Client: What chemical problem does this site on tubulin-specific chaperone A from Microbotryomycetes pose for a 72-residue minibinder?

The target sequence is: MDAHQRQLSIKTGVVSRLRKELEAYRVEAETTRGEVTKMEEAQADEYEIRQRKRVLAETERMIPDSEQRLAKAVDDLEDAMEAAEDTHAESDEYKKAAEAVKTAPRPE

The starting design is: SDFSKEEQEAIDRAMAKDLRELIKGLEGLIEKLEKRLDAEEAKESAEDLKEALKASRKDLKEAKAELREVQP

The two are predicted to dock like this:
Amino acid sequence: MDAHQRQLSIKTGVVSRLRKELEAYRVEAETTRGEVTKMEEAQADEYEIRQRKRVLAETERMIPDSEQRLAKAVDDLEDAMEAAEDTHAESDEYKKAAEAVKTAPRPE
Amino acid sequence: SDFSKEEQEAIDRAMAKDLRELIKGLEGLIEKLEKRLDAEEAKESAEDLKEALKASRKDLKEAKAELREVQP
């Protein structure tokens, strides 16, 4: 595997896994938020509610961090694609990279 | 390859940094899913959590392998 193929493959994988990580943190936060609401409605132990809220806050902090890392990973992948365009535009690695960039949530 | 040795080393260092950050995030996610699975052991949702853990552990293993390939 040449240097461009290797770079494209690894950077595409980082984008793909960061997207899955971000989605998983969003789902976990939504789930935990629902749990806190249910605990409050059931008048659960105040200490347990407080601990669940701490877990929620920790998870919620991971979301903007993951969003920032994803945005950078997409920028870096775009740079790698530009560097490889003349020689690798028809390669499988380039096409997978292009799909990852196209579907990434990166508005201006 | 169109990259000089120095350029390739810089690229590898940047990729290693990104992989380390991904690994840290995955380790944090896995820990949270494991705690949730323990809390939901007897529930229908446990199978969904087991599948999410399996996927996250696979991603972690792959990211670590890629990190070893790019570390100087």
């Amino acid at each position: 595997m040449d240097a461009h193929q290797r770079q494209l493959s690894i950077k595409t994988g980082v984008v793909s896994r960061l997207r899955k990580e971000l989605e998983a943190y969003r789902v976990e936060a939504e789930t935990t938020r629902g749990e806190v609401t249910k605990m409050e409605e059931a008048q659960a132990d105040e200490y347990e509610i407080r601990q669940r809220k701490r877990v929620l806050a920790e998870t919620e902090r991971m979301i903007p961090d993951s969003e920032q890392r994803l945005a950078k990973a997409v920028d870096d992948l775009e740079d790698a694609m530009e560097a490889a365009e003349d020689t690798h535009a028809e390669s499988d690695e380039y096409k997978k990279a292009a799909e990852a960039v196209k579907t990434a949530p990166r508005p201006e | 390859s169109d990259f000089s040795k120095e350029e390739q080393e810089a690229i590898d260092r940047a990729m290693a940094k990104d992989l380390r950050e991904l690994i840290k995030g995955l380790e944090g996610l896995i820990e949270k899913l494991e705690k949730r699975l323990d809390a939901e052991e007897a529930k229908e949702s446990a199978e969904d959590l087991k599948e999410a853990l399996k996927a996250s552990r696979k991603d972690l293993k792959e990211a670590k392998a890629e990190l070893r390939e790019v570390q100087p």

Consultant: The site is mostly helical and mixes nonpolar side chains with charges of both signs. A binder must cover the greasy parts without stranding a charge away from water or pushing like charges together. Every structure and outcome here is computed, and none rests on a binding measurement.

Client: Take the start as the working design. What does aspartate 18 to isoleucine do, in the binder's first helix?

Consultant: It ranks far lower. Asp18 sits near the target's Asp76, so removing its charge might seem helpful, yet the variant has no reliable bound pose. The contacts do not explain the loss.

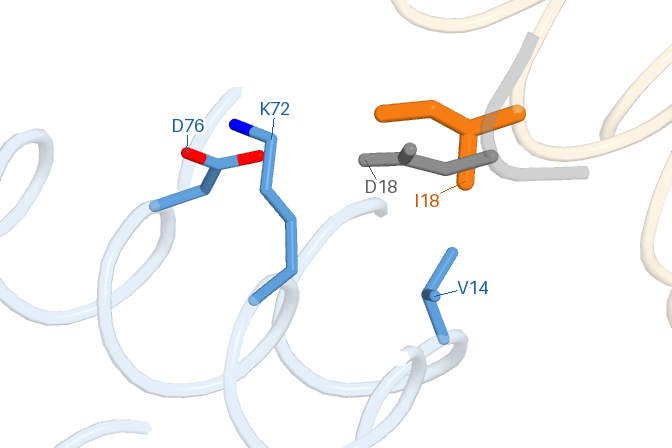
Aspartate 18 to isoleucine, with the old side chain gray, the new one orange, and target residues Val14, Lys72 and Asp76 blue. Here and below, any dashes link polar atoms that lie close in one sampled model; a bond that most other predictions lack is treated as absent in the text.

Client: And glutamate 69 to aspartate, in the second helix?

Consultant: Predicted affinity decreases sharply. Glu69 only grazes the target's Arg6, and aspartate keeps the charge on a shorter side chain, but the binder can no longer be placed with confidence. So slight a contact offers no clear reason.

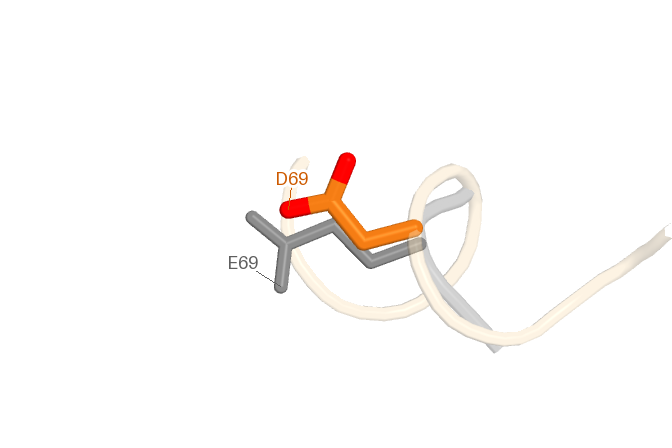
Glutamate 69 to aspartate, laid onto the earlier pose, with no target residue close enough to draw.

Client: What about phenylalanine 3 to leucine, in the opening loop?

Consultant: That ranks much worse. Phe3 rests against the target's Ala3 and His4, while the leucine variant has no dependable pose. The ring may supply a broad, flat contact that this particular binding arrangement needs.

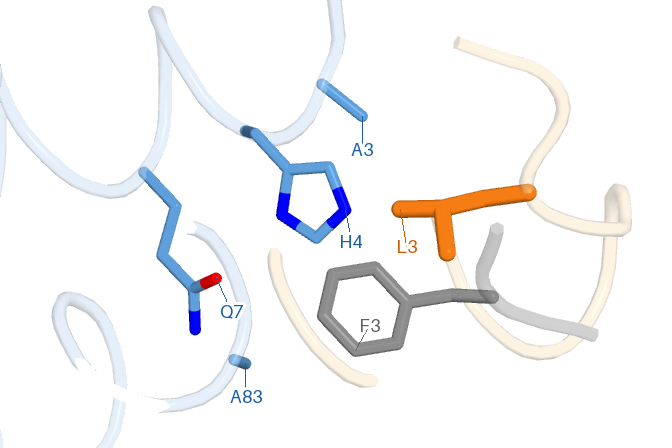
Phenylalanine 3 to leucine, with target residues Ala3, His4 and Gln7.

Client: How does arginine 36 to leucine fare, late in the first helix?

Consultant: It is expected to reduce affinity greatly. Arg36 forms salt bridges with the target's Glu28 and Glu35, hydrogen bonds to its Thr32 and lies against its Thr31. Leucine offers this acidic patch neither charge nor hydrogen bonds, which probably explains why no convincing complex emerges.

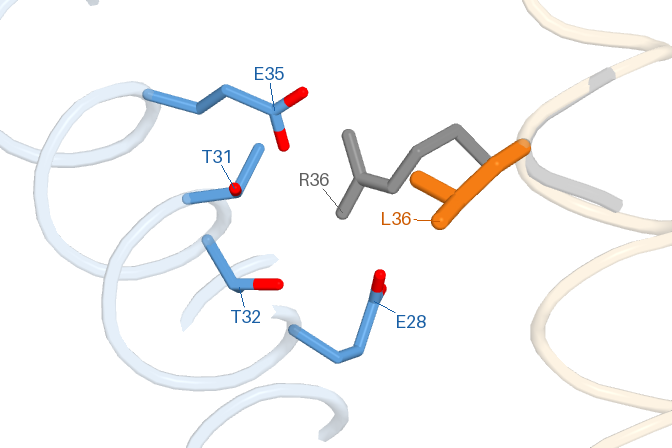
Arginine 36 to leucine, laid onto the earlier pose beside target residues Glu28, Thr31, Thr32 and Glu35.

Client: Suppose one step combines phenylalanine 3 to glutamine with glutamate 66 to glycine.

Consultant: The ranking is about the same. Gln3 has no steady contact in place of the ring's packing. In the second helix, Gly66 gives up a salt bridge to the target's Arg17 and just brushes its Arg6. However, the binder adopts a different pose, so this does not show that the old contacts are dispensable in the original one. Neither substitution is kept.

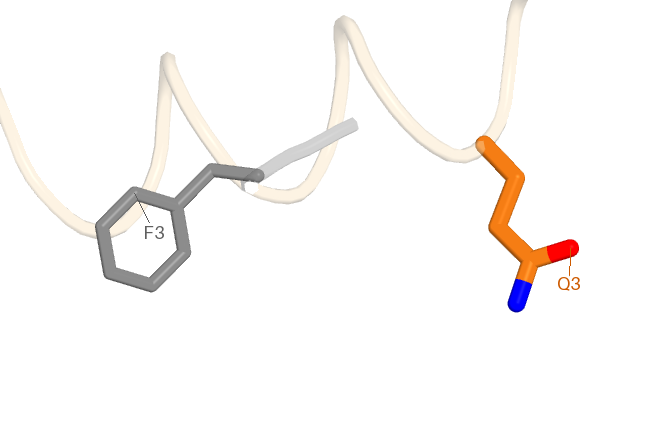
Phenylalanine 3 to glutamine, with the old binder laid onto the new pose and no target residue near enough to draw.

Client: What of leucine 22 to histidine together with aspartate 59 to asparagine?

Consultant: The pair ranks far lower, with no trustworthy pose. Leu22, in the first helix, lies against the target's Arg17 and Leu18. Asp59, in the second, forms salt bridges with the target's Arg17 and Lys20. Neutral asparagine would forfeit that charge pairing, and histidine would alter the packing, but their effects cannot be separated.

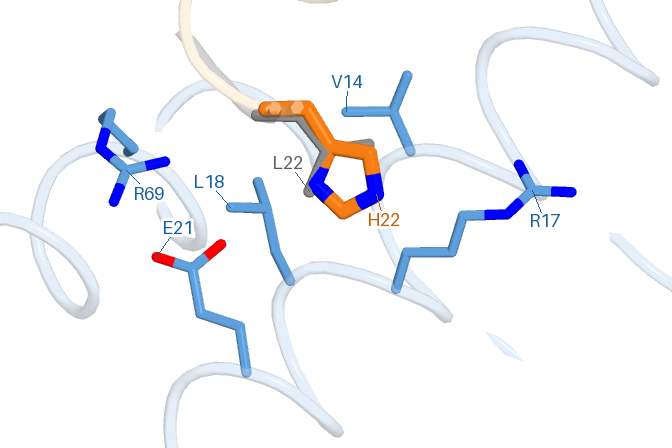
Leucine 22 to histidine, laid onto the earlier pose near target residues Val14, Arg17, Leu18 and Glu21.

Client: And leucine 22 to lysine alone?

Consultant: Predicted affinity decreases steeply, and the binder's placement becomes uncertain. Lysine brings a positive charge to where leucine touches the target's Arg17, so repulsion is a plausible cause.

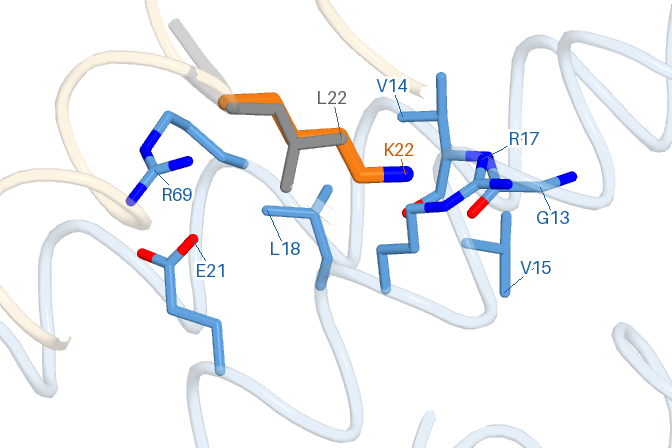
Leucine 22 to lysine, laid onto the earlier pose near target residues Arg17, Leu18, Glu21 and Arg69.

Client: What happens with valine 70 to aspartate, near the binder's C terminus?

Consultant: It ranks much worse. Val70 makes only glancing contact with the target's Arg6 and Ile10, and the variant has no settled pose. Aspartate may destabilize the helix or sit poorly near nonpolar atoms, though the contacts reveal little.

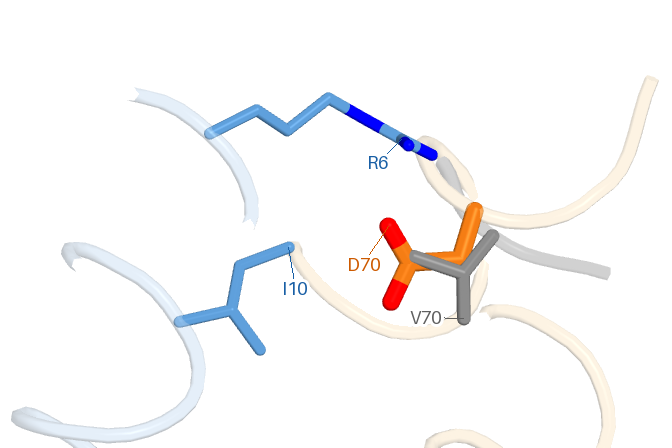
Valine 70 to aspartate, laid onto the earlier pose with target residues Arg6 and Ile10.

Client: How about glutamine 8 to glycine, early in the first helix?

Consultant: This substitution is expected to reduce affinity substantially. Gln8 scarcely reaches the target's Ala3 and Arg6, yet with glycine no reliable complex is predicted. Since glycine tends to loosen helices, the cost may lie in the binder's own fold.

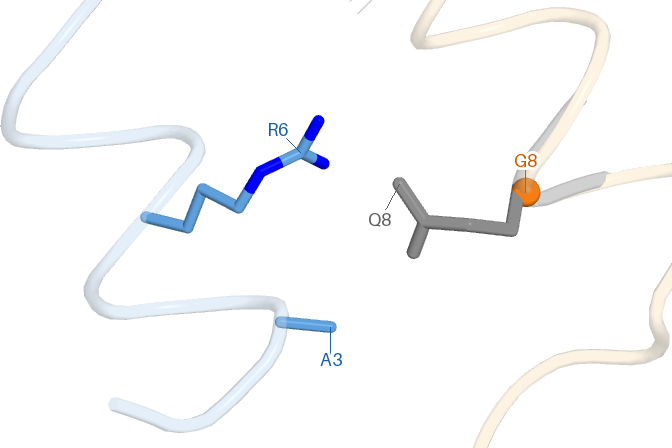
Glutamine 8 to glycine, laid onto the earlier pose with target residues Ala3 and Arg6.

Client: What does leucine 22 to aspartate give?

Consultant: It ranks higher and becomes the working design. Asp22 replaces leucine's packing with a salt bridge to the target's Arg17, and the binder's Leu29 gains contact with the target's Glu21. There are costs: Asp22 is near that same glutamate, and the binder's Glu21, Gly25 and Asp59 respectively lose packing with Arg69, a backbone hydrogen bond to Tyr25 and a salt bridge to Arg17 on the target. The new charge pairing seems to outweigh these, which fits lysine's poor showing here.

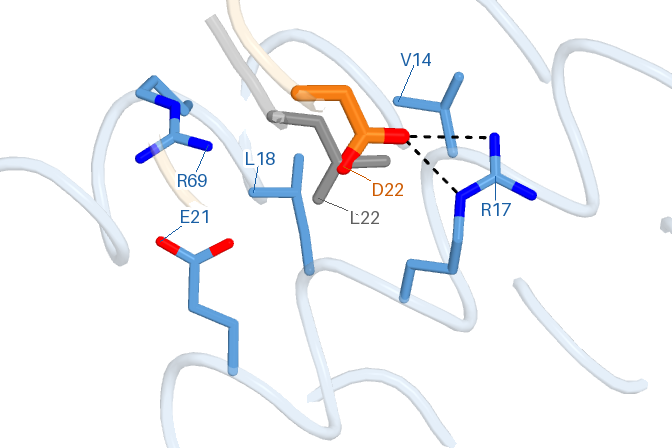
Leucine 22 to aspartate, with target residues Val14, Arg17, Leu18 and Glu21.

Client: From there, what about aspartate 22 to methionine plus glycine 25 to asparagine?

Consultant: Together they rank far lower, and the pose is no longer well defined. Methionine cannot keep the salt bridge to the target's Arg17. Gly25 lightly touches the target's Glu21, Tyr25 and Arg69, where a larger residue might be crowded. Either substitution could be responsible.

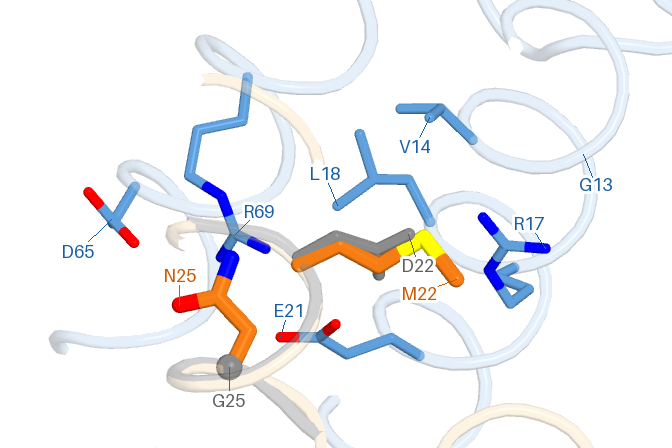
Aspartate 22 to methionine and glycine 25 to asparagine, laid onto the earlier pose near target residues Arg17, Glu21 and Arg69.

Client: And aspartate 2 to valine with aspartate 22 to leucine?

Consultant: Predicted affinity decreases greatly, with no dependable pose. The step removes both the loop side chain that hydrogen bonds to the target's His4 and the one paired with its Arg17. Because the starting design holds a pose with Leu22, the substitution at position 2 probably contributes.

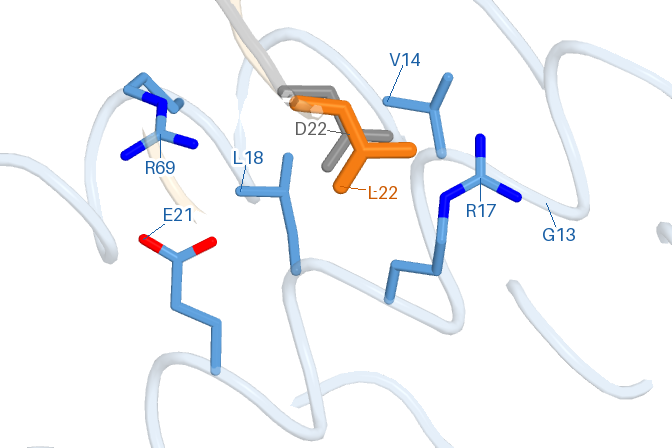
Aspartate 22 to leucine, laid onto the earlier pose near target residues Val14, Arg17 and Leu18.

Client: What comes of phenylalanine 3 to tryptophan?

Consultant: Predicted affinity is essentially unchanged, so Phe3 stays. Tryptophan lies against the same target residues, Ala3 and His4. Set beside the leucine result, this suggests that an aromatic ring suits this pose, while a bigger ring adds little.

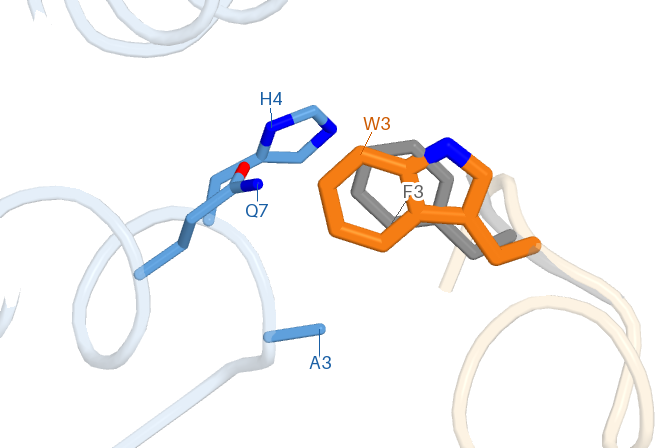
Phenylalanine 3 to tryptophan, with target residues Ala3, His4 and Gln7.

Client: How does methionine 15 to valine do, in the first helix?

Consultant: It ranks worse. Met15 spans the target's Gln7, Ile10 and Lys11, of which valine reaches only Ile10. The binder's Asp18 also loses a salt bridge to the target's Lys72, although the binder's Gln8 gains packing against the target's Ala3. Valine is probably too short to cover this surface.

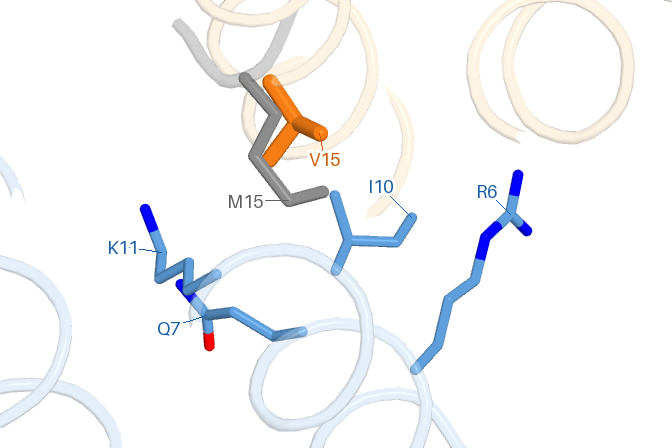
Methionine 15 to valine, with target residues Arg6, Gln7, Ile10 and Lys11.

Client: What if leucine 19 to glutamate accompanies arginine 36 to leucine?

Consultant: That step ranks far worse and yields no convincing pose. It puts a charge where Leu19 meets the target's nonpolar Ile10, and removes the arginine paired with the target's Glu28 and Glu35. Leu36 alone is already damaging in the starting design, so the share due to Glu19 is unknown.

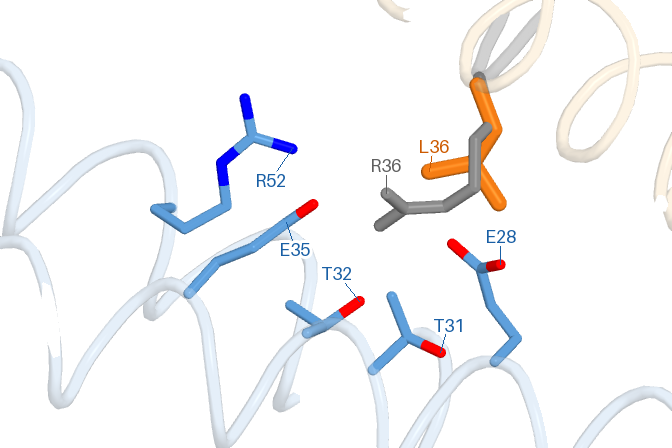
Arginine 36 to leucine, laid onto the earlier pose near target residues Glu28, Thr32, Glu35 and Arg52.

Client: And lysine 32 to arginine, in the first helix?

Consultant: This is expected to enhance affinity, and it joins Asp22 in the working design. Lys32 lies against the target's Tyr25 and pairs with its Glu58. Arginine keeps both interactions, adding a salt bridge to the target's Glu28 and both packing and a hydrogen bond with its Thr59. The broad guanidinium group likely links more partners than lysine's amine can. Elsewhere, the binder's Met15 loses touch with the target's Lys11.

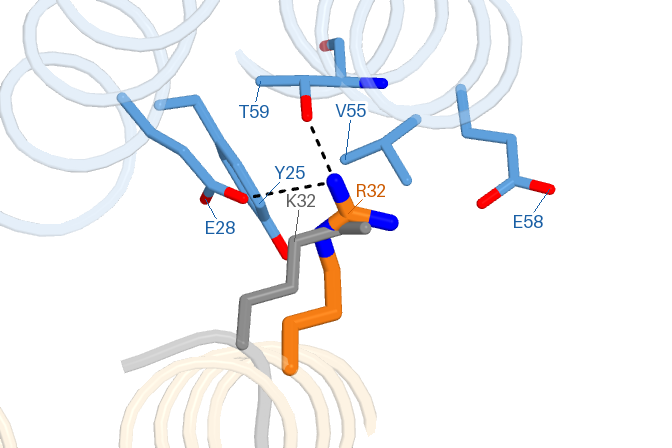
Lysine 32 to arginine, with target residues Tyr25, Glu28, Glu58 and Thr59.

Client: What about leucine 29 to arginine, one helical turn away?

Consultant: It ranks far lower. Leu29 covers the target's Glu21, Ala24 and Tyr25; arginine keeps only the tyrosine contact, while gaining a salt bridge to the target's Glu28. The binder's Arg32 also rearranges, trading its packing on Tyr25 and hydrogen bond to Thr59 for a hydrogen bond to Tyr25 and contact with Met62, all on the target. An extra salt bridge apparently cannot repay the lost nonpolar fit and a disturbed neighbour.

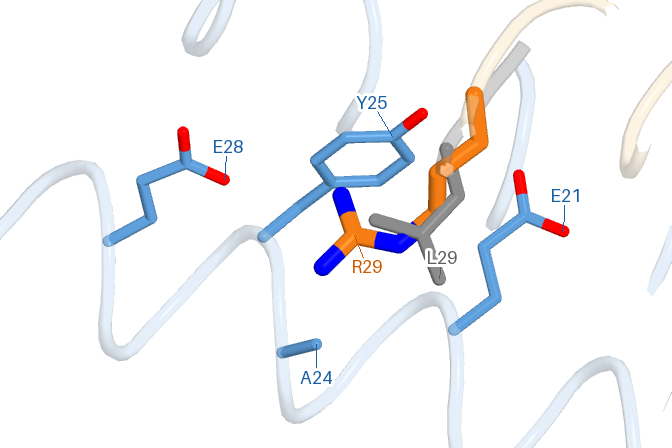
Leucine 29 to arginine, with target residues Glu21, Ala24, Tyr25 and Glu28.

Client: How do methionine 15 to leucine and aspartate 18 to isoleucine fare together?

Consultant: Predicted affinity increases, and both are carried forward. Leu15 keeps methionine's contacts with the target's Gln7 and Ile10 and adds its Arg6 and Lys11. Ile18 gives up salt bridges to the target's Lys11 and Lys72, but ends the like-charge approach to its Asp76 and settles against its Val14. The binder's Arg32 loses its packing against the target's Thr59.

A more continuous nonpolar face may explain the gain, but neither substitution can take the credit alone. Ile18 by itself ranks far lower in the starting design, so its effect seems to depend on the surrounding sequence.

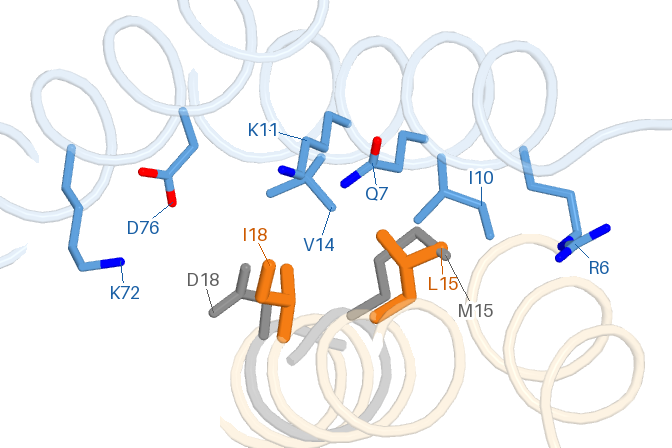
Methionine 15 to leucine and aspartate 18 to isoleucine, with target residues Arg6, Gln7, Ile10, Lys11, Val14, Lys72 and Asp76.

Client: Which design ranks best overall?

Consultant: The one carrying Leu15, Ile18, Asp22 and Arg32. It ranks far higher than the start, and its interface is predicted with confidence.

Its sequence is: SDFSKEEQEAIDRALAKILREDIKGLEGLIERLEKRLDAEEAKESAEDLKEALKASRKDLKEAKAELREVQP

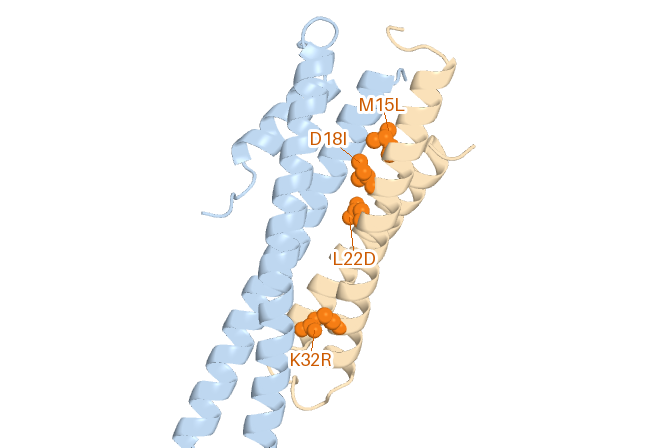
The whole final complex, with the target pale blue, the binder pale orange and the side chains that differ from the start as orange spheres.

Client: So what does this target want from a binder?

Consultant: The predictions favor a first helix that matches nonpolar and charged patches in turn. Binder residues Ile11, Leu15, Ile18 and Leu19 cover the target's stretch from Gln7 through Ile10 to Val14, and position 15 appears to need more reach than valine has. Leucine suits position 29, against the target's Ala24 and Tyr25, and an aromatic ring suits loop position 3, against its Ala3 and His4.

Among charges, they favor aspartate at binder position 22, facing the target's Arg17, and arginines at 32 and 36, facing the acidic patch around its Glu28. The binder's Asp12, Asp59 and Glu66 add salt bridges to the target's Arg6, Lys20 and Arg17 respectively, and the binder's Asp2 hydrogen bonds to the target's His4.

The predictions argue against a positive charge at binder positions 22 or 29, and against leucine at 3 or 36. They also disfavor glycine at 8 and aspartate at 69 or 70, so a position that hardly meets the target is not necessarily free to change.